# Designing a minibinder against a YCII-related domain

The target is a YCII-related domain-containing protein from Microbacteriaceae.

Target sequence: MTDTELWHLLIHTPGPLADPAVPFEQASWYPLHRKLHIRLAEAGYLIASGPLPGRPGAVQTLVRGADTEELSWVATELDRAVVDGFLEVEIVPWAIADSMFDFDDEDDDEDVQPGGGQ

Starting binder sequence: ESLLERFAEFFGGSPLLLWAMDEFRKLNEEAYETFEKKAEEIMRKAEEEAKKAGSKKEKKRIKKAARKEIFRAFKESYERWKRENPGKSLSQ

A model of the two together, with the target as the first chain:
Amino acid sequence: MTDTELWHLLIHTPGPLADPAVPFEQASWYPLHRKLHIRLAEAGYLIASGPLPGRPGAVQTLVRGADTEELSWVATELDRAVVDGFLEVEIVPWAIADSMFDFDDEDDDEDVQPGGGQ
Amino acid sequence: ESLLERFAEFFGGSPLLLWAMDEFRKLNEEAYETFEKKAEEIMRKAEEEAKKAGSKKEKKRIKKAARKEIFRAFKESYERWKRENPGKSLSQ
């Protein structure tokens, strides 16, 4: 166990049943996929999301704070777009050594705070 | 106080597992109740162990282990339900 924070990249790409002629955001299944993003945002886990310009149809979502197994399960089993074959998802854990963000989700026994920090 | 409320209070930071549990309960309350009994026992043991812990670090370890055990029990219950109900899927 390290003191580094574990983030996750969620990479969504078109699945076998996606219609390539329909923009991602206009597909009938897209509102169901958005439910995942809404839940991540409500949990305070959503850092950023957006398309990958060099990969048409691919969208990447940067997540922090979530347990890997729990995130992997909900992203595959509770996302109807993934379950139904419209999207594929890859979950990539990323051990963050350096970040400009400070997410304080748990109590710490030591009272060690930077004097000039935010 | 419901299991979901106790879970949220004791574990504090597992909103995804809470979401999964709530969706399973909506899907089939009877199957969820079987999981619920297991989860309540795991949580009760963790609460007892946490009260005996001598530091915040040990309490955190106990809670993390219990959460993983509850998640494992959840997955087992959900997977069994899926095998017994092959014509059914998640519906929103």

All structures and binding outcomes here are computed predictions, not laboratory measurements.

## The helical face and its charged neighbours

Trial 1 edits the starting binder: Ser14 to Val, Glu23 to Gln and Phe71 to Leu. Relative to this running best, predicted binding deteriorates sharply. Leu71, in binder helix 4, keeps phenylalanine's contacts with target Glu69, Glu70 and Trp73. In helix 2, Val14 only grazes the target and Gln23 gives up target Leu78. The binder shifts, pulling its Pro15 off target Ala43 and Tyr45, and its Trp19 off target Leu36.

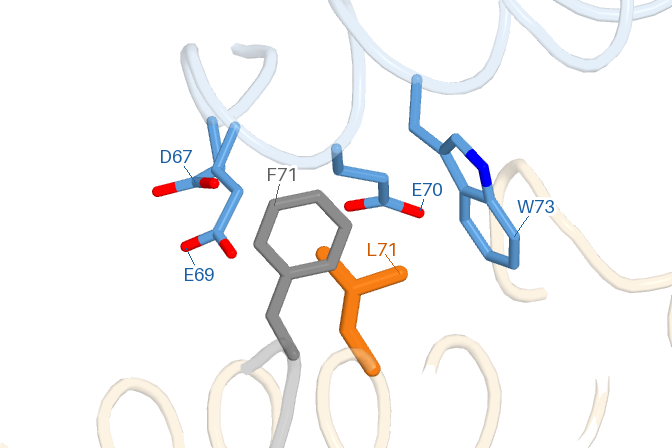
Phe71 to Leu beside target Asp67, Glu69, Glu70 and Trp73, with the old side chain gray, the new one orange and target residues blue. These views use one predicted model apiece and draw its polar contacts as dashes; some don't hold up in repeat predictions, and the text doesn't count them.

Trial 2 changes Ser14 to Asp, Ala20 to Gly and Lys68 to Arg. The variant is modelled as a severely compromised binder. Arg68 preserves the salt bridge to target Asp67, but Asp14 finds no steady partner and Gly20 loses alanine's packing on target Trp73. Glycine also tends to destabilize helices, which may add to the cost.

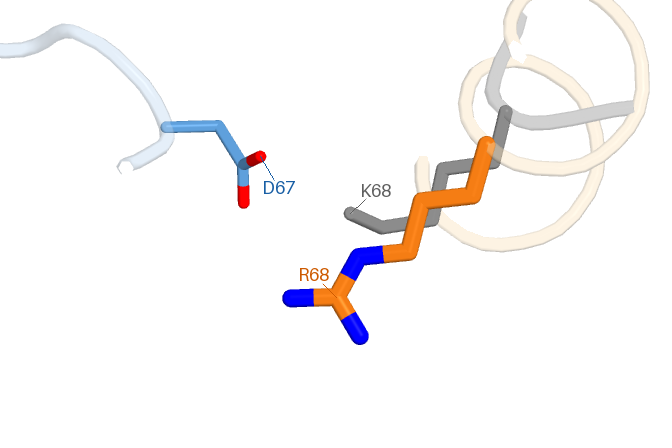
Lys68 to Arg beside target Asp67.

Trial 3 changes Glu9 to Leu and Arg67 to His. Predicted affinity is compromised. Position 9, in helix 1, has no steady target contact either way. Histidine, shorter than arginine and mostly neutral, replaces the salt bridge to target Glu70 with a hydrogen bond, although that alone is not shown to cause the loss.

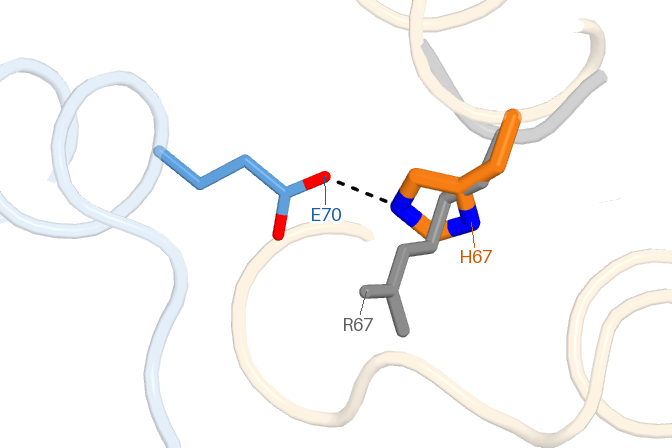
Arg67 to His beside target Glu70.

Trial 4 changes Lys68 to Leu and Leu90 to Lys. Predicted affinity goes down. Uncharged Leu68 cannot pair with target Asp67. In the binder's tail, Lys90 abandons the hydrophobic contact with target Leu78 and only brushes target Asp84. Each edit thus removes a chemically matched pair.

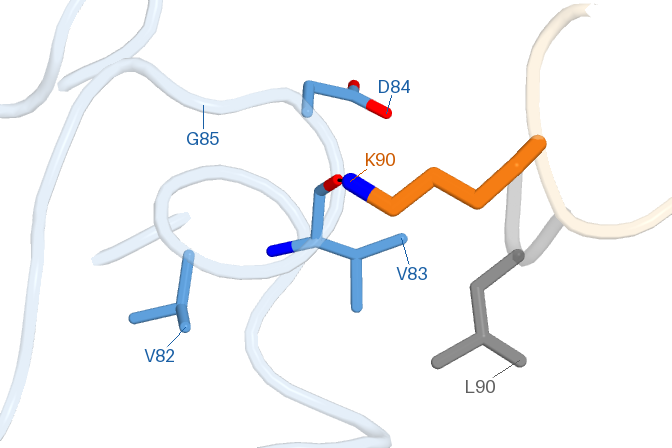
Leu90 to Lys near target Val82, Val83, Asp84 and Gly85, with the old binder laid onto the new pose.

Trial 5 changes Pro15 to Lys, Lys68 to Glu and Lys75 to Glu. The model expects binding to fall. Lys15 retains target Ala43 but loses target Tyr45. Glu68 forfeits the bridge to target Asp67, and Glu75 scarcely reaches target Trp73, against which lysine lay. Both new glutamates face an acidic stretch of the target, so repulsion plausibly contributes.

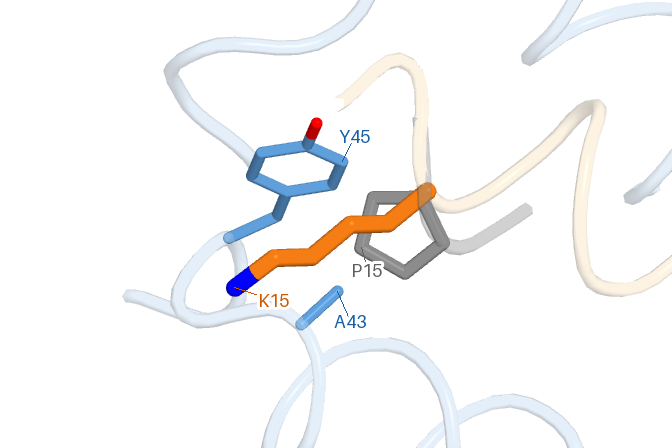
Pro15 to Lys beside target Ala43 and Tyr45.

## Packing around target Tyr45 and Trp73

Trial 6 changes Leu16 to Ala, Arg67 to Glu and Phe71 to Trp. The predicted result is a large loss of binding. The complex cannot be placed reliably, so only the old contacts offer clues. Binder Leu16 nestled against target Leu40, Tyr45 and Leu71, a patch alanine would fill poorly. Glu67 reverses the charge that paired with target Glu70, and Trp71 adds bulk where phenylalanine already fitted.

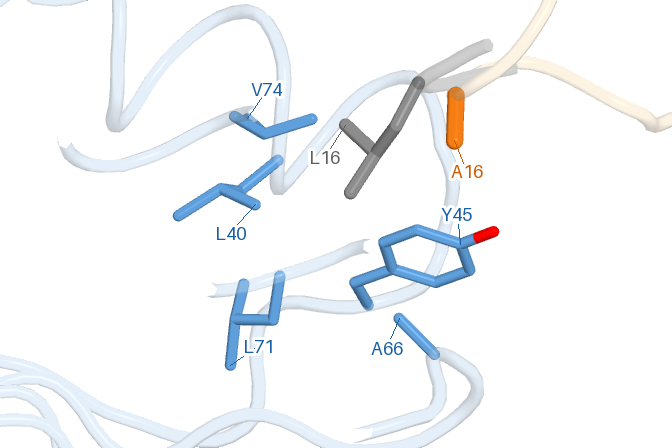
Leu16 to Ala with target Leu40, Tyr45, Ala66, Leu71 and Val74.

Trial 7 changes Ser14 to Val, Leu17 to Phe and Tyr78 to Trp. Predicted binding persists essentially unchanged, and the edits are not kept. Phe17 still rests on target Glu70, and Trp78 on target Trp73, so both sites seem to accept larger aromatic groups. Val14 makes only glancing contact. The binder shifts and sheds the same Pro15 and Trp19 contacts as in trial 1, so their loss need not be costly.

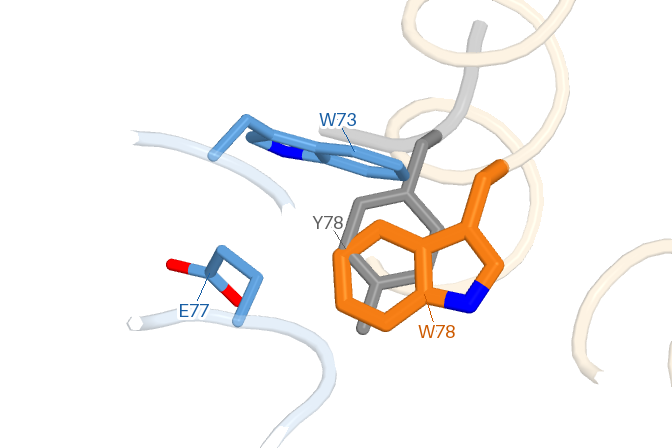
Tyr78 to Trp beside target Trp73 and Glu77.

Trial 8 changes Pro15 to Asn, Arg67 to Leu and Leu90 to Met. The variant is predicted to be a poorer binder. Flexible Met90 holds target Leu78 and also reaches target Trp73. However, Asn15 leaves target Ala43 and Tyr45, and Leu67 has no charge to offer target Glu70. These losses may outweigh the extra packing.

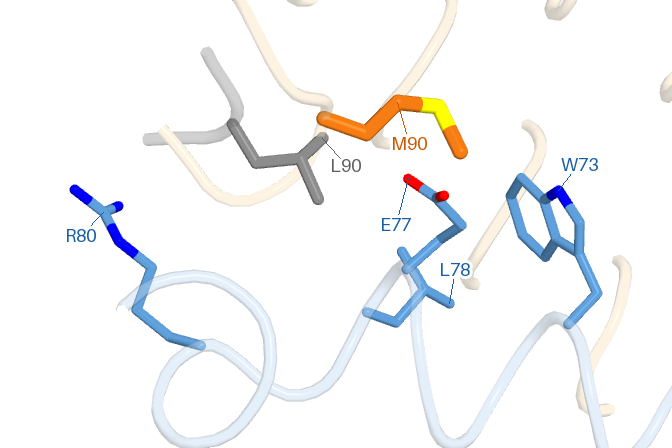
Leu90 to Met with target Trp73, Glu77, Leu78 and Arg80.

Trial 9 changes Glu23 to Lys and Lys68 to Gln. Affinity is again computed to be lower. Lys23 loses target Leu78, neutral Gln68 hardly meets target Asp67, and the binder shifts, its Ala20 coming off target Trp73. A new salt bridge between binder Lys75 and target Glu69 apparently does not compensate.

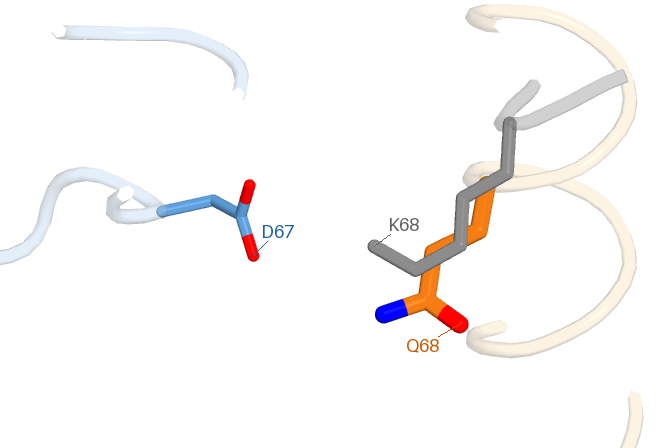
Lys68 to Gln beside target Asp67.

## The binder's loops and helices

Trial 10 changes Gly12 to Glu, Phe74 to Leu and Ser91 to Ala. Predicted affinity goes up, and this design becomes the running best. Loop residue Glu12 has no steady contact, and Leu74 takes over phenylalanine's packing on target Trp73. The conspicuous change is in the tail. Where serine only skimmed target Arg80, Ala91 settles against target Leu78, Asp79 and Arg80, and its backbone hydrogen-bonds to target Arg80 and the backbone of target Glu77. A small nonpolar side chain may let the main chain approach closely, though the edits are not tested separately.

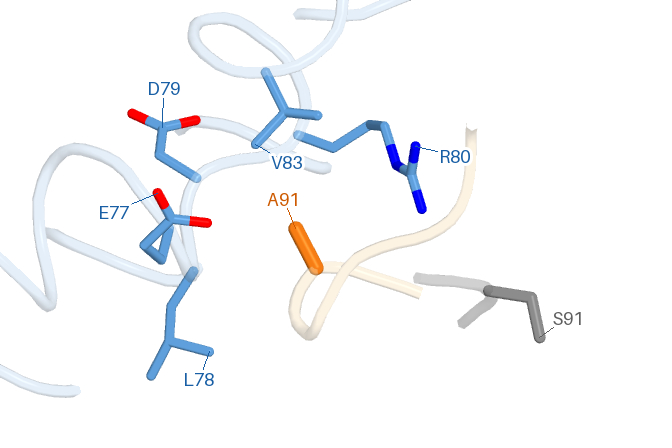
Ser91 to Ala with target Glu77, Leu78, Asp79, Arg80 and Val83, the old binder laid onto the new pose.

Trial 11 changes Leu17 to Ile and Lys75 to Met. The model expects binding to weaken. Met75 still lies on target Trp73 but carries no charge, while Ile17, branched close to the backbone, loses target Glu70. Binder Arg67 also loses its bridge to that glutamate, and binder Leu74 its contact with target Trp73.

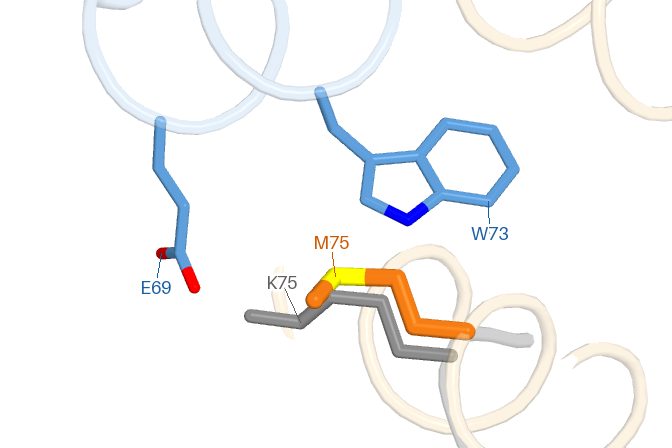
Lys75 to Met beside target Glu69 and Trp73.

Trial 12 changes Glu12 to Pro and Arg67 to His. The prediction is no appreciable change in binding, so the running best stands. Position 12 still lacks a steady partner. His67 hydrogen-bonds to target Glu70, as in trial 3, while binder Arg72 and Lys75 gain salt bridges to target Glu69. The Arg67 bridge therefore seems dispensable in some settings.

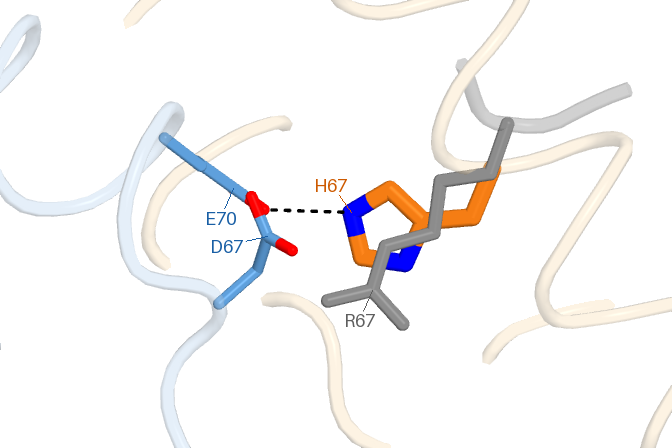
Arg67 to His beside target Asp67 and Glu70.

Trial 13 changes Glu12 to Gln, Trp19 to Phe and Ala20 to Leu. Predicted binding deteriorates greatly. Gln12 stays clear of the target. Binder Trp19 spanned target Leu36, Arg39, Val74 and Leu78, and the smaller phenylalanine keeps only Arg39 and Leu78. Leu20 touches target Trp73, Val74 and Leu78, but this broader contact apparently cannot replace the indole ring, and its bulk may be unwelcome.

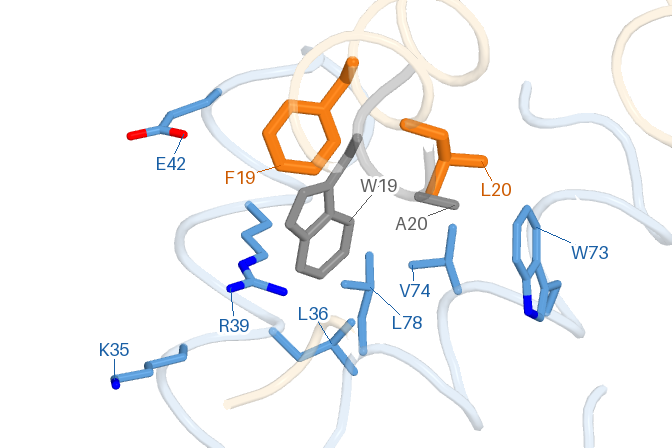
Trp19 to Phe and Ala20 to Leu with target Lys35, Leu36, Arg39, Glu42, Trp73, Val74 and Leu78.

Trial 14 changes Phe11 to Met and Leu17 to Asn. The variant is modelled as roughly equivalent to the running best and is not kept. Position 11 has no steady contact before or after, and Asn17 only grazes target Glu70. Binder Arg67 and Leu74 lose the same contacts as in trial 11, while binder Ser14 gains a hydrogen bond to target Glu70 and binder Arg72 a bridge to target Glu69. Those gains may balance the losses.

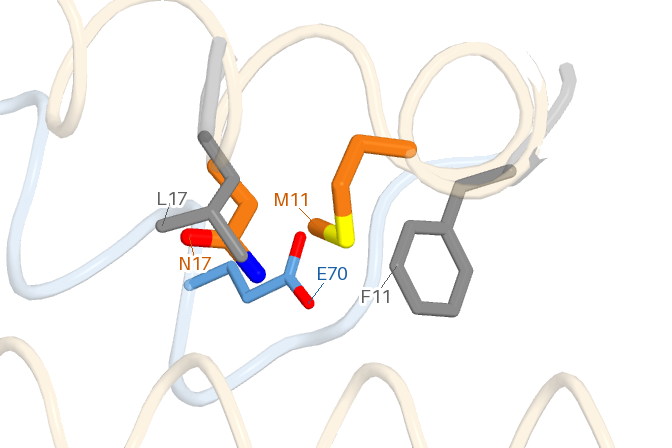
Leu17 to Asn and Phe11 to Met, shown with target Glu70.

## The tail beside target Arg80

Trial 15 changes Gly13 to Ala, Arg67 to Met and Ala91 to Arg. Predicted affinity is heavily compromised. Ala13 loses the backbone hydrogen bond that glycine made to target Tyr45, and Met67 lets go of target Glu70. Arg91 brings a long, positive side chain toward target Arg80 and gives up alanine's packing and backbone hydrogen bonds. Separate parts of the interface thus suffer at once.

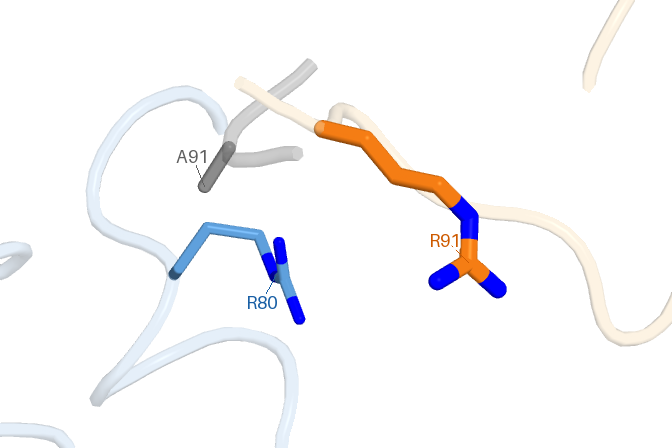
Ala91 to Arg near target Arg80, with the old binder laid onto the new pose.

Trial 16 changes Phe71 to Leu, Lys75 to Val and Ala91 to Gln. Predicted affinity drops. Val75 stays on target Trp73, but Leu71 now misses it. Gln91 lies against target Arg80 without the backbone hydrogen bonds. Since glutamine is neutral, size as well as charge may matter at this tail position.

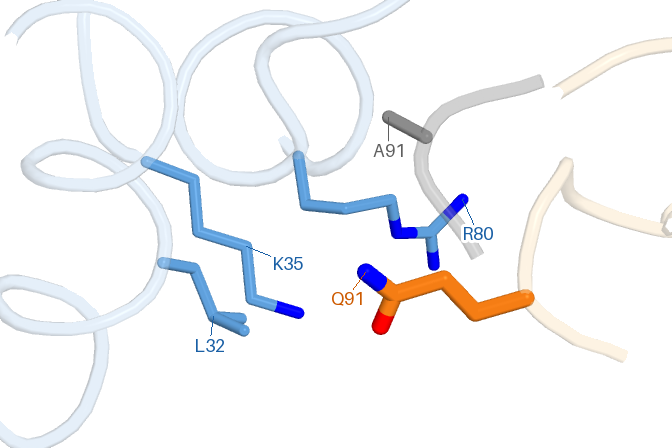
Ala91 to Gln with target Leu32, Lys35 and Arg80, the old binder laid onto the new pose.

## Helix 2 against target Arg39 and Leu78

Trial 17 changes Trp19 to Tyr, Lys75 to Val and Lys82 to Tyr. The model expects binding to fall steeply. Tyr19 keeps target Arg39, Val74 and Leu78 but, like phenylalanine, fails to reach target Leu36. Val75 retains target Trp73, and Tyr82 loses lysine's faint contact with target Glu77. Both smaller rings at position 19 accompany large predicted losses, suggesting that tryptophan's breadth matters.

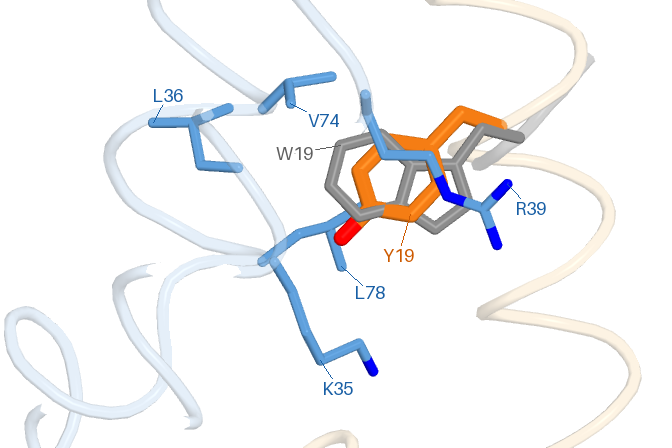
Trp19 to Tyr with target Lys35, Leu36, Arg39, Val74 and Leu78.

Trial 18 changes Pro15 to Ser and Ala50 to Val. The predicted result is a gain in binding, and both edits enter the running best. Proline lay on target Ala43 and Tyr45. Ser15 instead hydrogen-bonds to the backbone of target Arg39 and Ala43 and packs against target Glu42. Its short hydroxyl side chain seems to suit the end of this target helix in a way lysine and asparagine did not. Val50, in helix 3, has no steady target contact, though it could act indirectly.

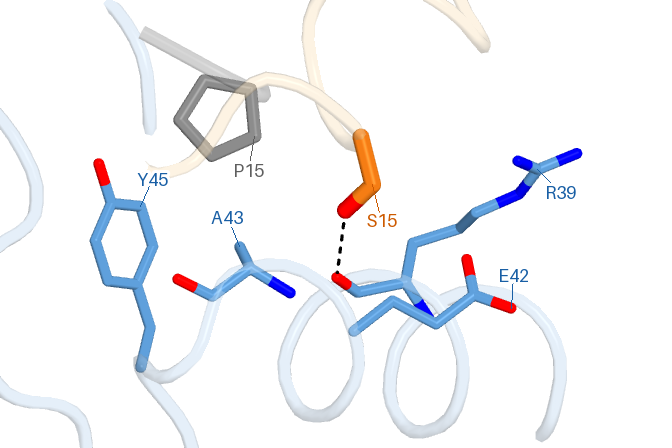
Pro15 to Ser with target Arg39, Glu42, Ala43 and Tyr45.

Trial 19 changes Ala20 to Pro, Glu23 to Asn and Ser55 to His. Predicted binding improves, and the edits are kept. Compact Pro20 preserves alanine's packing on target Trp73 and Leu78. Asn23 reaches target Leu78, which glutamate no longer touches steadily in the running best, and loop residue His55 makes no steady contact. Binder Lys68 gains a bridge to target Glu69, but other contacts are lost. Proline usually strains a helix, and the contacts do not fully explain the gain.

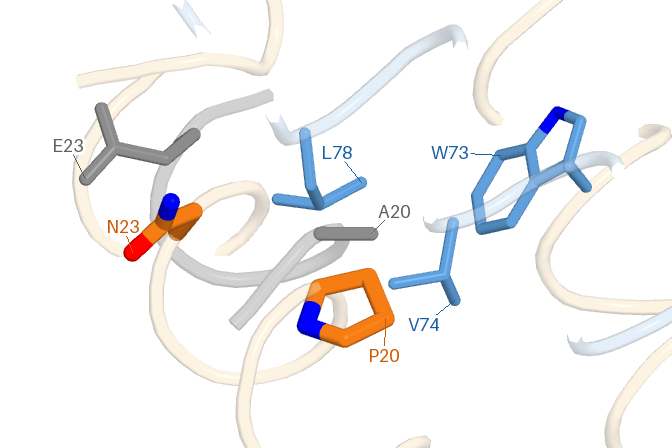
Ala20 to Pro and Glu23 to Asn with target Trp73, Val74 and Leu78.

## What the target asks of a binder

The trial 19 design is the overall best. It carries the edits of trials 10, 18 and 19, has a confidently modelled interface, and is predicted to bind far better than the starting design.

Final binder sequence: ESLLERFAEFFEGSSLLLWPMDNFRKLNEEAYETFEKKAEEIMRKAEEEVKKAGHKKEKKRIKKAARKEIFRALKESYERWKRENPGKSLAQ

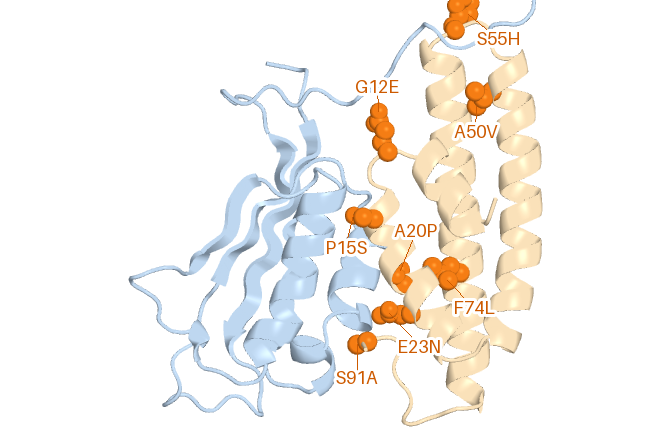
The final complex, with the target pale blue, the binder pale orange and side chains that differ from the start as orange spheres.

Because every trial combines edits, the preferences at single positions are inferences. The predictions favor a hydrophobic core in which binder Trp19 spans target Leu36, Arg39, Val74 and Leu78, and binder Leu16 meets target Tyr45 and Val74. Target Trp73 is best surrounded by nonpolar surface, supplied by binder Phe71, Leu74, Leu90, a compact residue at 20 and the long side chain of Lys75.

At the edges, they favor small binder residues that allow hydrogen bonds involving backbone: Ser15 against target Arg39 and Ala43, and Ala91 against target Glu77 and Arg80. They also favor positive charge on helix 4 facing target Asp67, Glu69 and Glu70. Every variant replacing binder Lys68 fares worse, even with arginine, whereas Arg67 can sometimes yield to histidine. Binder positions 12, 17 and 78 tolerate some variety.

The predictions argue against smaller rings at binder position 19, glycine or leucine at 20, acidic residues facing the target's acidic patch, lysine at 90 and long side chains at 91.